Interviewer: How does a binder grip helices where arginines and lysines crowd around a few hydrophobic side chains? That is the problem on this HEPN domain-containing protein from Glaesserella parasuis.

The target: MIKHTELIERAEILSKQSSEIEWRDSIKHSYYYFYHELNQFLSKHKIDLMDKSYGEHQFAIEKLKSIENRSAKTLARYVQILKDKRVISCYKLDANVSQFQARQQLKECQNAIIKLKELDTLLQEK

The starting minibinder: NDKDQKEYANWQKRVVENNPDKDYLKEMLKDYKDMPDDFVDMMVETFVQIQGDDEEVTDDDIKELRKSAKKIIKDLIKLIEKKLKKS

Predicted starting complex, target first:
Amino acid sequence: MIKHTELIERAEILSKQSSEIEWRDSIKHSYYYFYHELNQFLSKHKIDLMDKSYGEHQFAIEKLKSIENRSAKTLARYVQILKDKRVISCYKLDANVSQFQARQQLKECQNAIIKLKELDTLLQEK
Amino acid sequence: NDKDQKEYANWQKRVVENNPDKDYLKEMLKDYKDMPDDFVDMMVETFVQIQGDDEEVTDDDIKELRKSAKKIIKDLIKLIEKKLKKS
Repeated sequence: MIKHTELIERAEILSKQSSEIEWRDSIKHSYYYFYHELNQFLSKHKIDLMDKSYGEHQFAIEKLKSIENRSAKTLARYVQILKDKRVISCYKLDANVSQFQARQQLKECQNAIIKLKELDTLLQEK
Repeated sequence: NDKDQKEYANWQKRVVENNPDKDYLKEMLKDYKDMPDDFVDMMVETFVQIQGDDEEVTDDDIKELRKSAKKIIKDLIKLIEKKLKKS
């Protein structure tokens, strides 16, 4: 059993290494850290959709898009891009992934968490 | 620095270039056109944090980073429009 914070801590360590495979793993771990936080947020606020046809990651993004709030829609697009970067990192072996791009993903996922917490505060008034 | 900003931009462009789904590209285009400043702000925050790991970030640095972020969004919009026309 591991805690969510171990994912981002490992992502940070991997981003400081010297190999592309470690940088690709950093991008993956950064994304999964955010993804687990997003699912906790969606569950807490009981946000759901009738259309269940999406894959798990896309389903979470579509739930976030469904919130009637500009910040939630902006965040959903931002997260969609982070998901797409994870897909490239995991599956596009012929792509070049740099250390800078691993650092970028790490910071972007951390910033997405900050935006998610701001949104959580806005919705708690209910 | 210029190299980091180019790598940032190239990564964002690759997301667009590797996405075959026209409906998702149309939605992405709409989001960037409807909320460009929101995405600029998020990019600047990332740039500030990356630069801040290595050196202080001045007010002049933030102005330049925002100018770069605005250019990246404009270029992404053009790239998406070009890709939608090719299909």

Designer: It has to accommodate charge and nonpolar surface together. All structures here are modelled, and every binding outcome is computed from them rather than measured. Each trial changes the baseline, the best binder so far.

Interviewer: Does M35L+I50D gain or lose affinity?

Designer: It loses a great deal of predicted affinity. In the binder's third helix, D50 trades contact with target F100 and Q104 for a salt bridge to R103, while binder D53 loses its bridges. Loop residue 35 keeps only target R70. The new charge pair apparently cannot repay those losses.

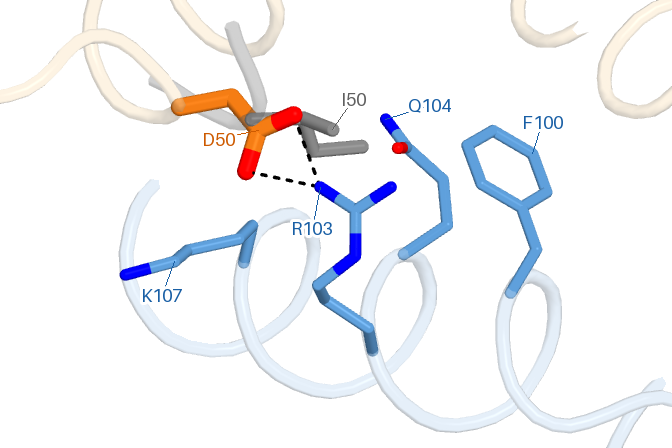
I50D beside target F100 and R103, with the old side chain gray, the new orange and target residues blue. In every panel, a dashed line is a polar contact in that particular model; some don't hold up in repeat predictions, and the text doesn't count them.

Interviewer: Does W11Q+F39T strengthen binding?

Designer: No, predicted binding gets much weaker. In the first helix, Q11 gains a hydrogen bond to target Q104 but leaves I88 and V97. In the third, T39 hydrogen-bonds to target R77, where a ring lay against T74 and R77. Polar bonds seem poor compensation for that packing.

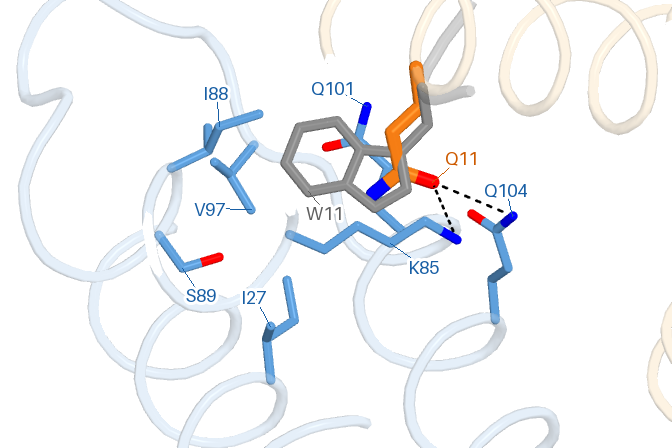
W11Q among target K85, I88, V97 and Q104.

Interviewer: What does R14K+Q49D do to complex formation?

Designer: It is predicted to leave it about the same, so neither change stays. Binder K14 loses target I88 but still bonds to the N96 backbone, and binder D49 preserves the contacts with target K107 and N111.

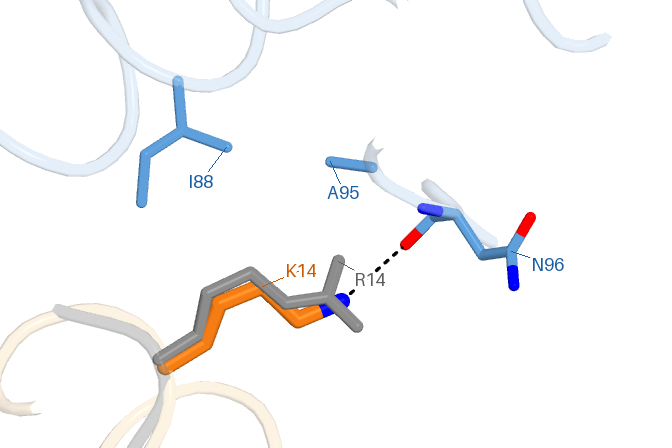
R14K near target I88 and N96.

Interviewer: How would binding shift with Q12Y+F39H?

Designer: It would probably strengthen, and both changes join the baseline. Y12 gives up a hydrogen bond to target K85, rests against I81 and bonds to E108. Tyrosine's ring and hydroxyl plausibly suit that mixed surface. Binder H39 retains target T74 and R77, and either change could contribute.

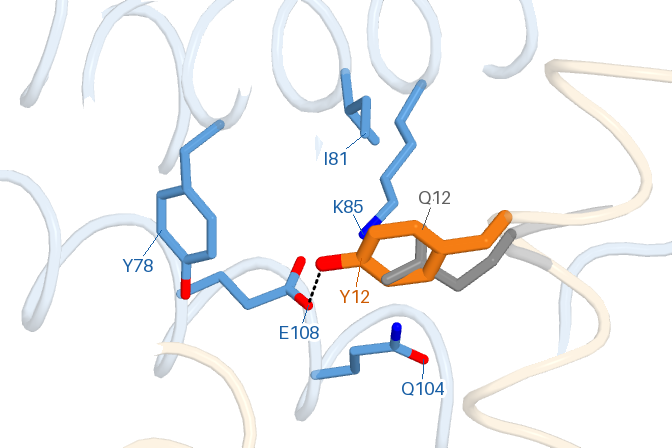
Q12Y among target I81, K85 and E108.

Interviewer: Does Y8F+M35L make the binder less effective?

Designer: No, about equally effective in the prediction, so the baseline stands. In the first helix, F8 loses target E108 but stays against F100 and Q104, while binder L35 loses target K73. The tyrosine's hydroxyl looks dispensable.

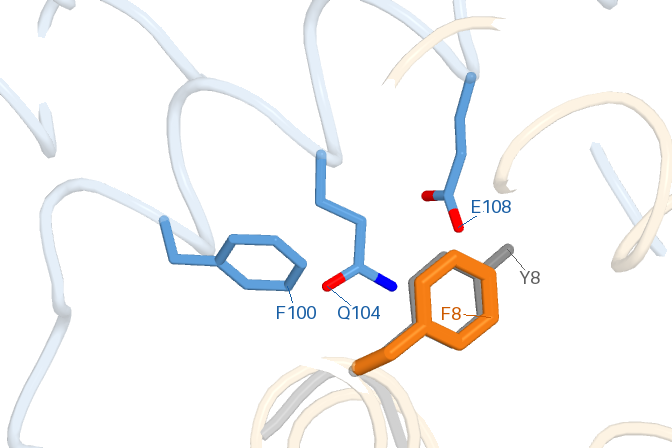
Y8F beside target F100, Q104 and E108.

Interviewer: Tighter or looser after E27D+I50V?

Designer: Much looser, as modelled. D27, in the second helix, keeps the bridge to target K65 and adds R77. The smaller V50, however, loses target F100 and the backbone bond to R103, which may outweigh the extra bridge.

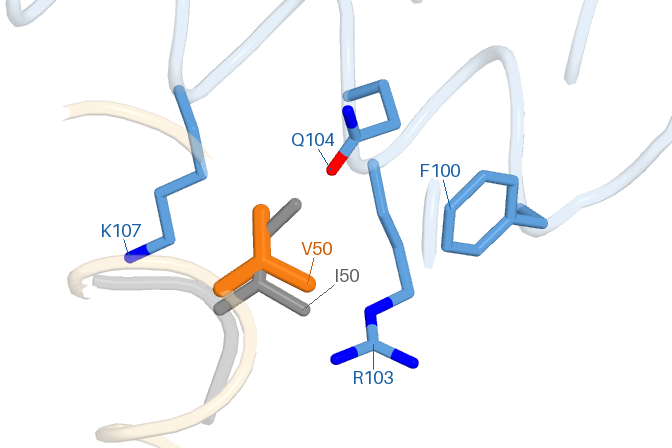
I50V near target F100, R103 and K107.

Interviewer: Does affinity rise or fall with I50Y+D53Y?

Designer: Predicted affinity falls sharply. Y50 leaves target F100 and lies against K107 and Q110, and Y53 finds no lasting partner. Binder positions 53 and 54 both lose their salt bridges, suggesting that two large rings fit this basic patch poorly.

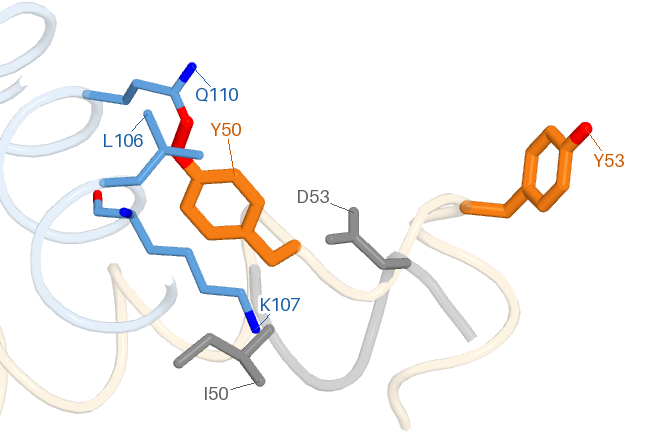
I50Y+D53Y near target K107 and Q110, with the old binder overlaid on the new pose.

Interviewer: Is binding stronger with Y8W+E27N?

Designer: No, it is predicted to weaken. W8 keeps target F100 and Q104 but loses E108, a loss tolerated earlier. Neutral N27 gives up the bridge to target K65 and only grazes R77. The missing charge or the bulkier ring could be responsible.

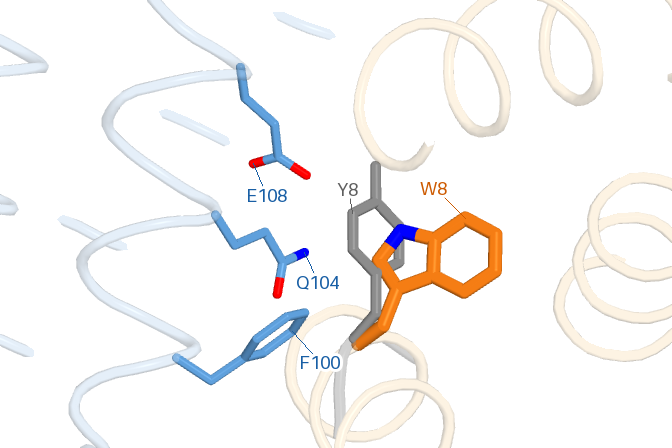
Y8W beside target F100, Q104 and E108.

Interviewer: What is the forecast for complex formation with H39N+I50V?

Designer: It is predicted to be strongly disfavoured. Both side chains shrink, at positions that face target T74 and R77, and F100 and K107, in the baseline. The variant cannot be placed reliably on the target, so contacts offer no explanation.

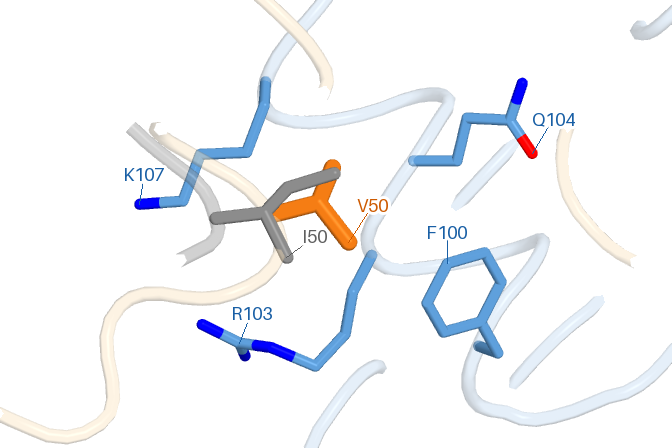
I50V with target F100, R103 and K107.

Interviewer: How would binding respond to D4L+D31L?

Designer: It would likely weaken greatly. L4, in the first helix, still touches target F100. L31, in the second, still lies along target R77 but cannot pair with its charge. That lost bridge is a plausible cause, though not isolated here.

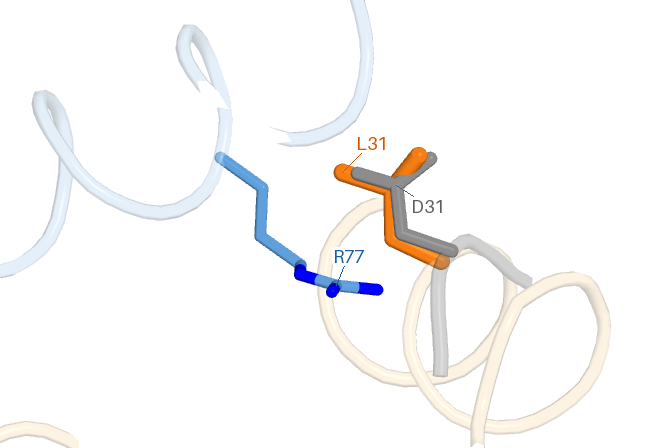
D31L beside target R77.

Interviewer: Does Y24F+E45N render the binder less effective?

Designer: Yes, it is expected to bind less well. F24, in the second helix, keeps target Q80 but lacks the hydroxyl that bonded to D84. N45, in the third, loses the bridge to target K115. Each removes a polar partnership, and either may matter.

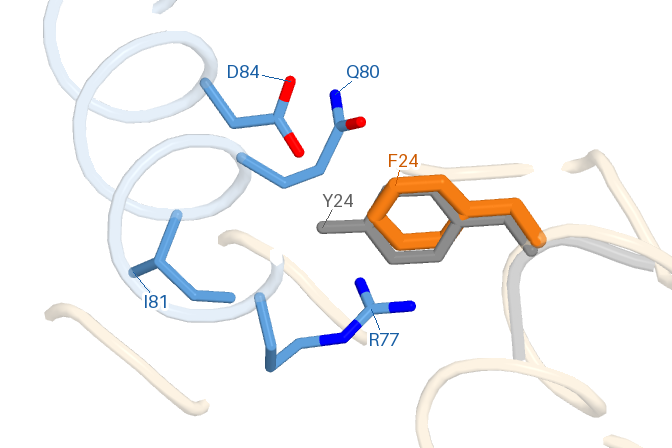
Y24F near target Q80 and D84.

Interviewer: Tighter or looser with W11M+M28E?

Designer: Neither, really, by prediction, and the baseline stays. M11 holds target K85 and Q101 but loses I27, I88 and Q104. E28, in the second helix, keeps target R77 and loses I81. A new hydrogen bond from binder Y24 to target R77 may compensate.

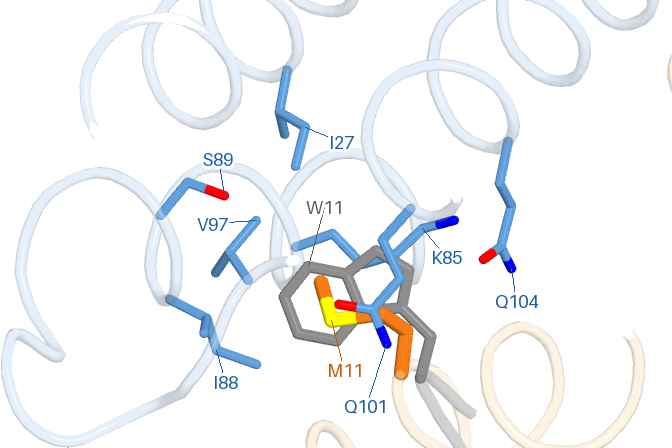
W11M among target I27, K85, I88 and Q101.

Interviewer: Does V15D+M42L gain or lose affinity?

Designer: It loses predicted affinity. D15 puts a negative charge from the first helix beside target D84, where valine made a neutral contact. L42, in the third, retains target Y78 and K115, so repulsion seems the likelier cause.

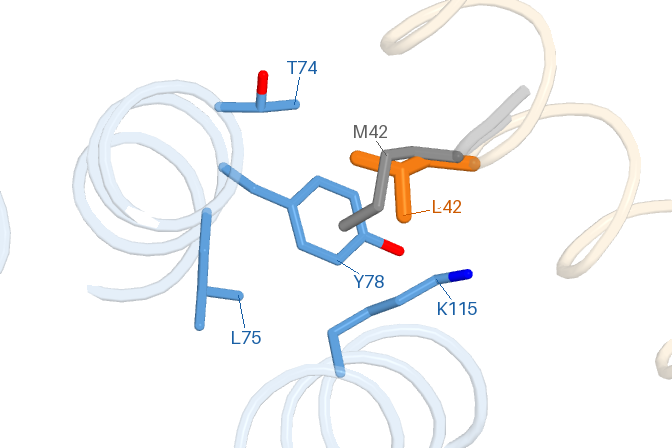
M42L beside target Y78 and K115.

Interviewer: Does M28W+D31Y strengthen binding?

Designer: No, modelled binding gets weaker. W28 adds contact with target Q80, but Y31 forfeits the bridge to target R77, and binder Y8 and Y12 lose their bonds to target E108. Added bulk apparently fails to replace those polar links.

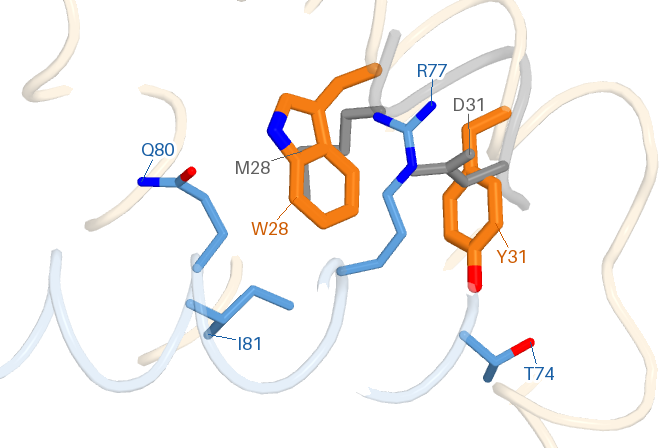
M28W+D31Y near target R77, Q80 and I81.

Interviewer: How does complex formation fare with E45Q+I50N?

Designer: It is predicted to be heavily disfavoured. Q45 reduces the bridge with target K115 to a hydrogen bond. N50 bonds to target Q104 but abandons F100, K107 and R103. Both lost charge and lost hydrophobic contact may count.

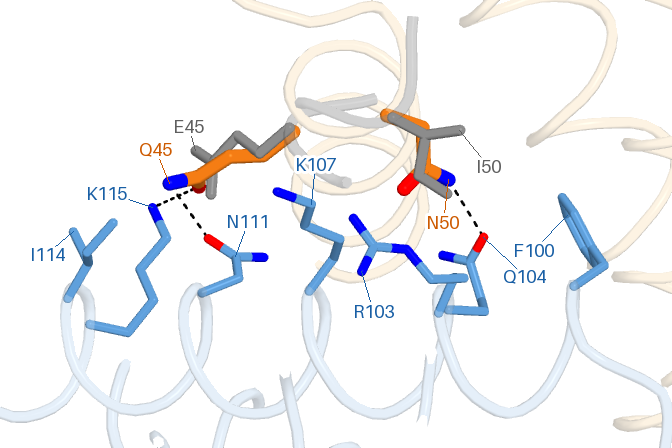
E45Q+I50N near target F100, Q104 and K115.

Interviewer: How would binding shift with Y8F+W11F?

Designer: It would probably strengthen, and both changes enter the baseline. F8 stays against target F100 and Q104 while releasing E108. F11 reaches target I27, K85, I88, Q101 and Q104, just as tryptophan did. The smaller ring may fit more comfortably, but the contacts don't explain the gain, and neither change is tested alone.

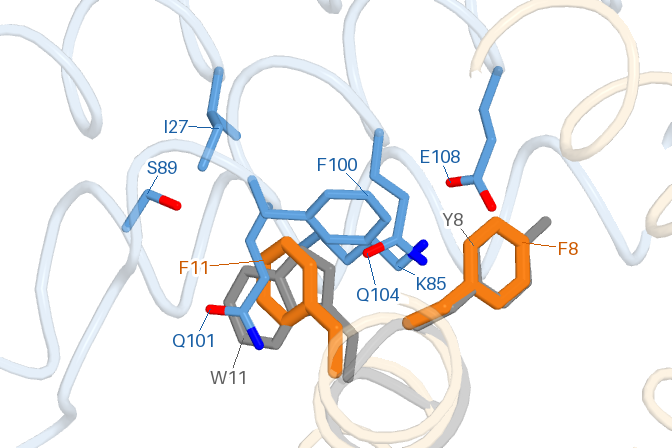
Y8F+W11F among target I27, K85, F100 and Q104.

Interviewer: Is the binder less effective with R14L+I50V?

Designer: Yes, predicted binding is weaker. L14 keeps target I88, and this time V50 keeps target F100 and the backbone bond to R103. The cost may be indirect: binder F11 loses target I88, and binder D53 loses its bridges to target R103 and K107.

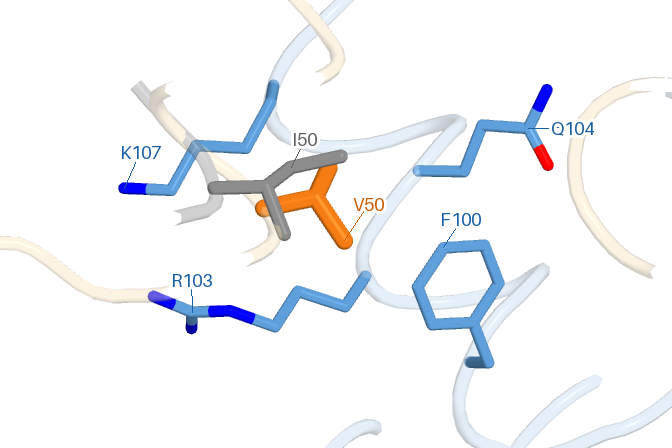
I50V beside target F100, R103 and K107.

Interviewer: Which design comes out best overall?

Designer: The one carrying Y8F+W11F+Q12Y+F39H. It is predicted to bind far better than the start, with a confidently modelled interface.

Its sequence: NDKDQKEFANFYKRVVENNPDKDYLKEMLKDYKDMPDDHVDMMVETFVQIQGDDEEVTDDDIKELRKSAKKIIKDLIKLIEKKLKKS

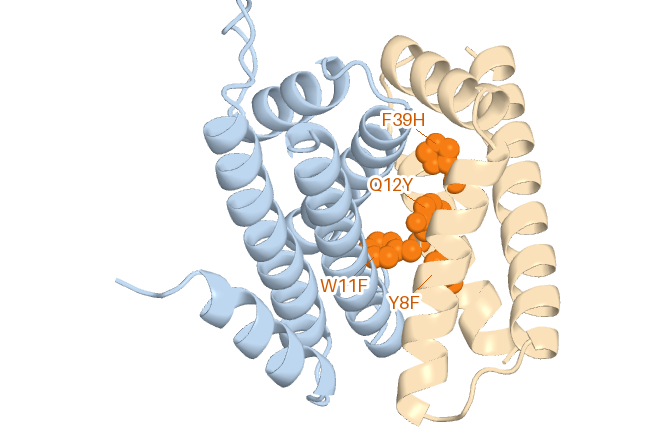
The final complex, with the target pale blue, the binder pale orange and side chains that differ from the start as orange spheres.

Interviewer: What does this target want from a binder?

Designer: The predictions favour aromatic rings along the binder's first helix: F8 against target F100, F11 among target I27, K85 and I88, and Y12 spanning target I81 and E108. Histidine suits binder position 39, and Y24 supplies a hydroxyl for target D84. They also favour keeping binder I50 beside target F100, since every variant replacing it fares worse.

Around those contacts, they favour acids facing the target's bases: binder E27 with K65, D31 with R77, E45 with K115, and D53 with R103 and K107. They argue against removing those charges or placing an acid at binder position 15, beside target D84. Because the changes come in pairs, each preference for a single position remains an inference.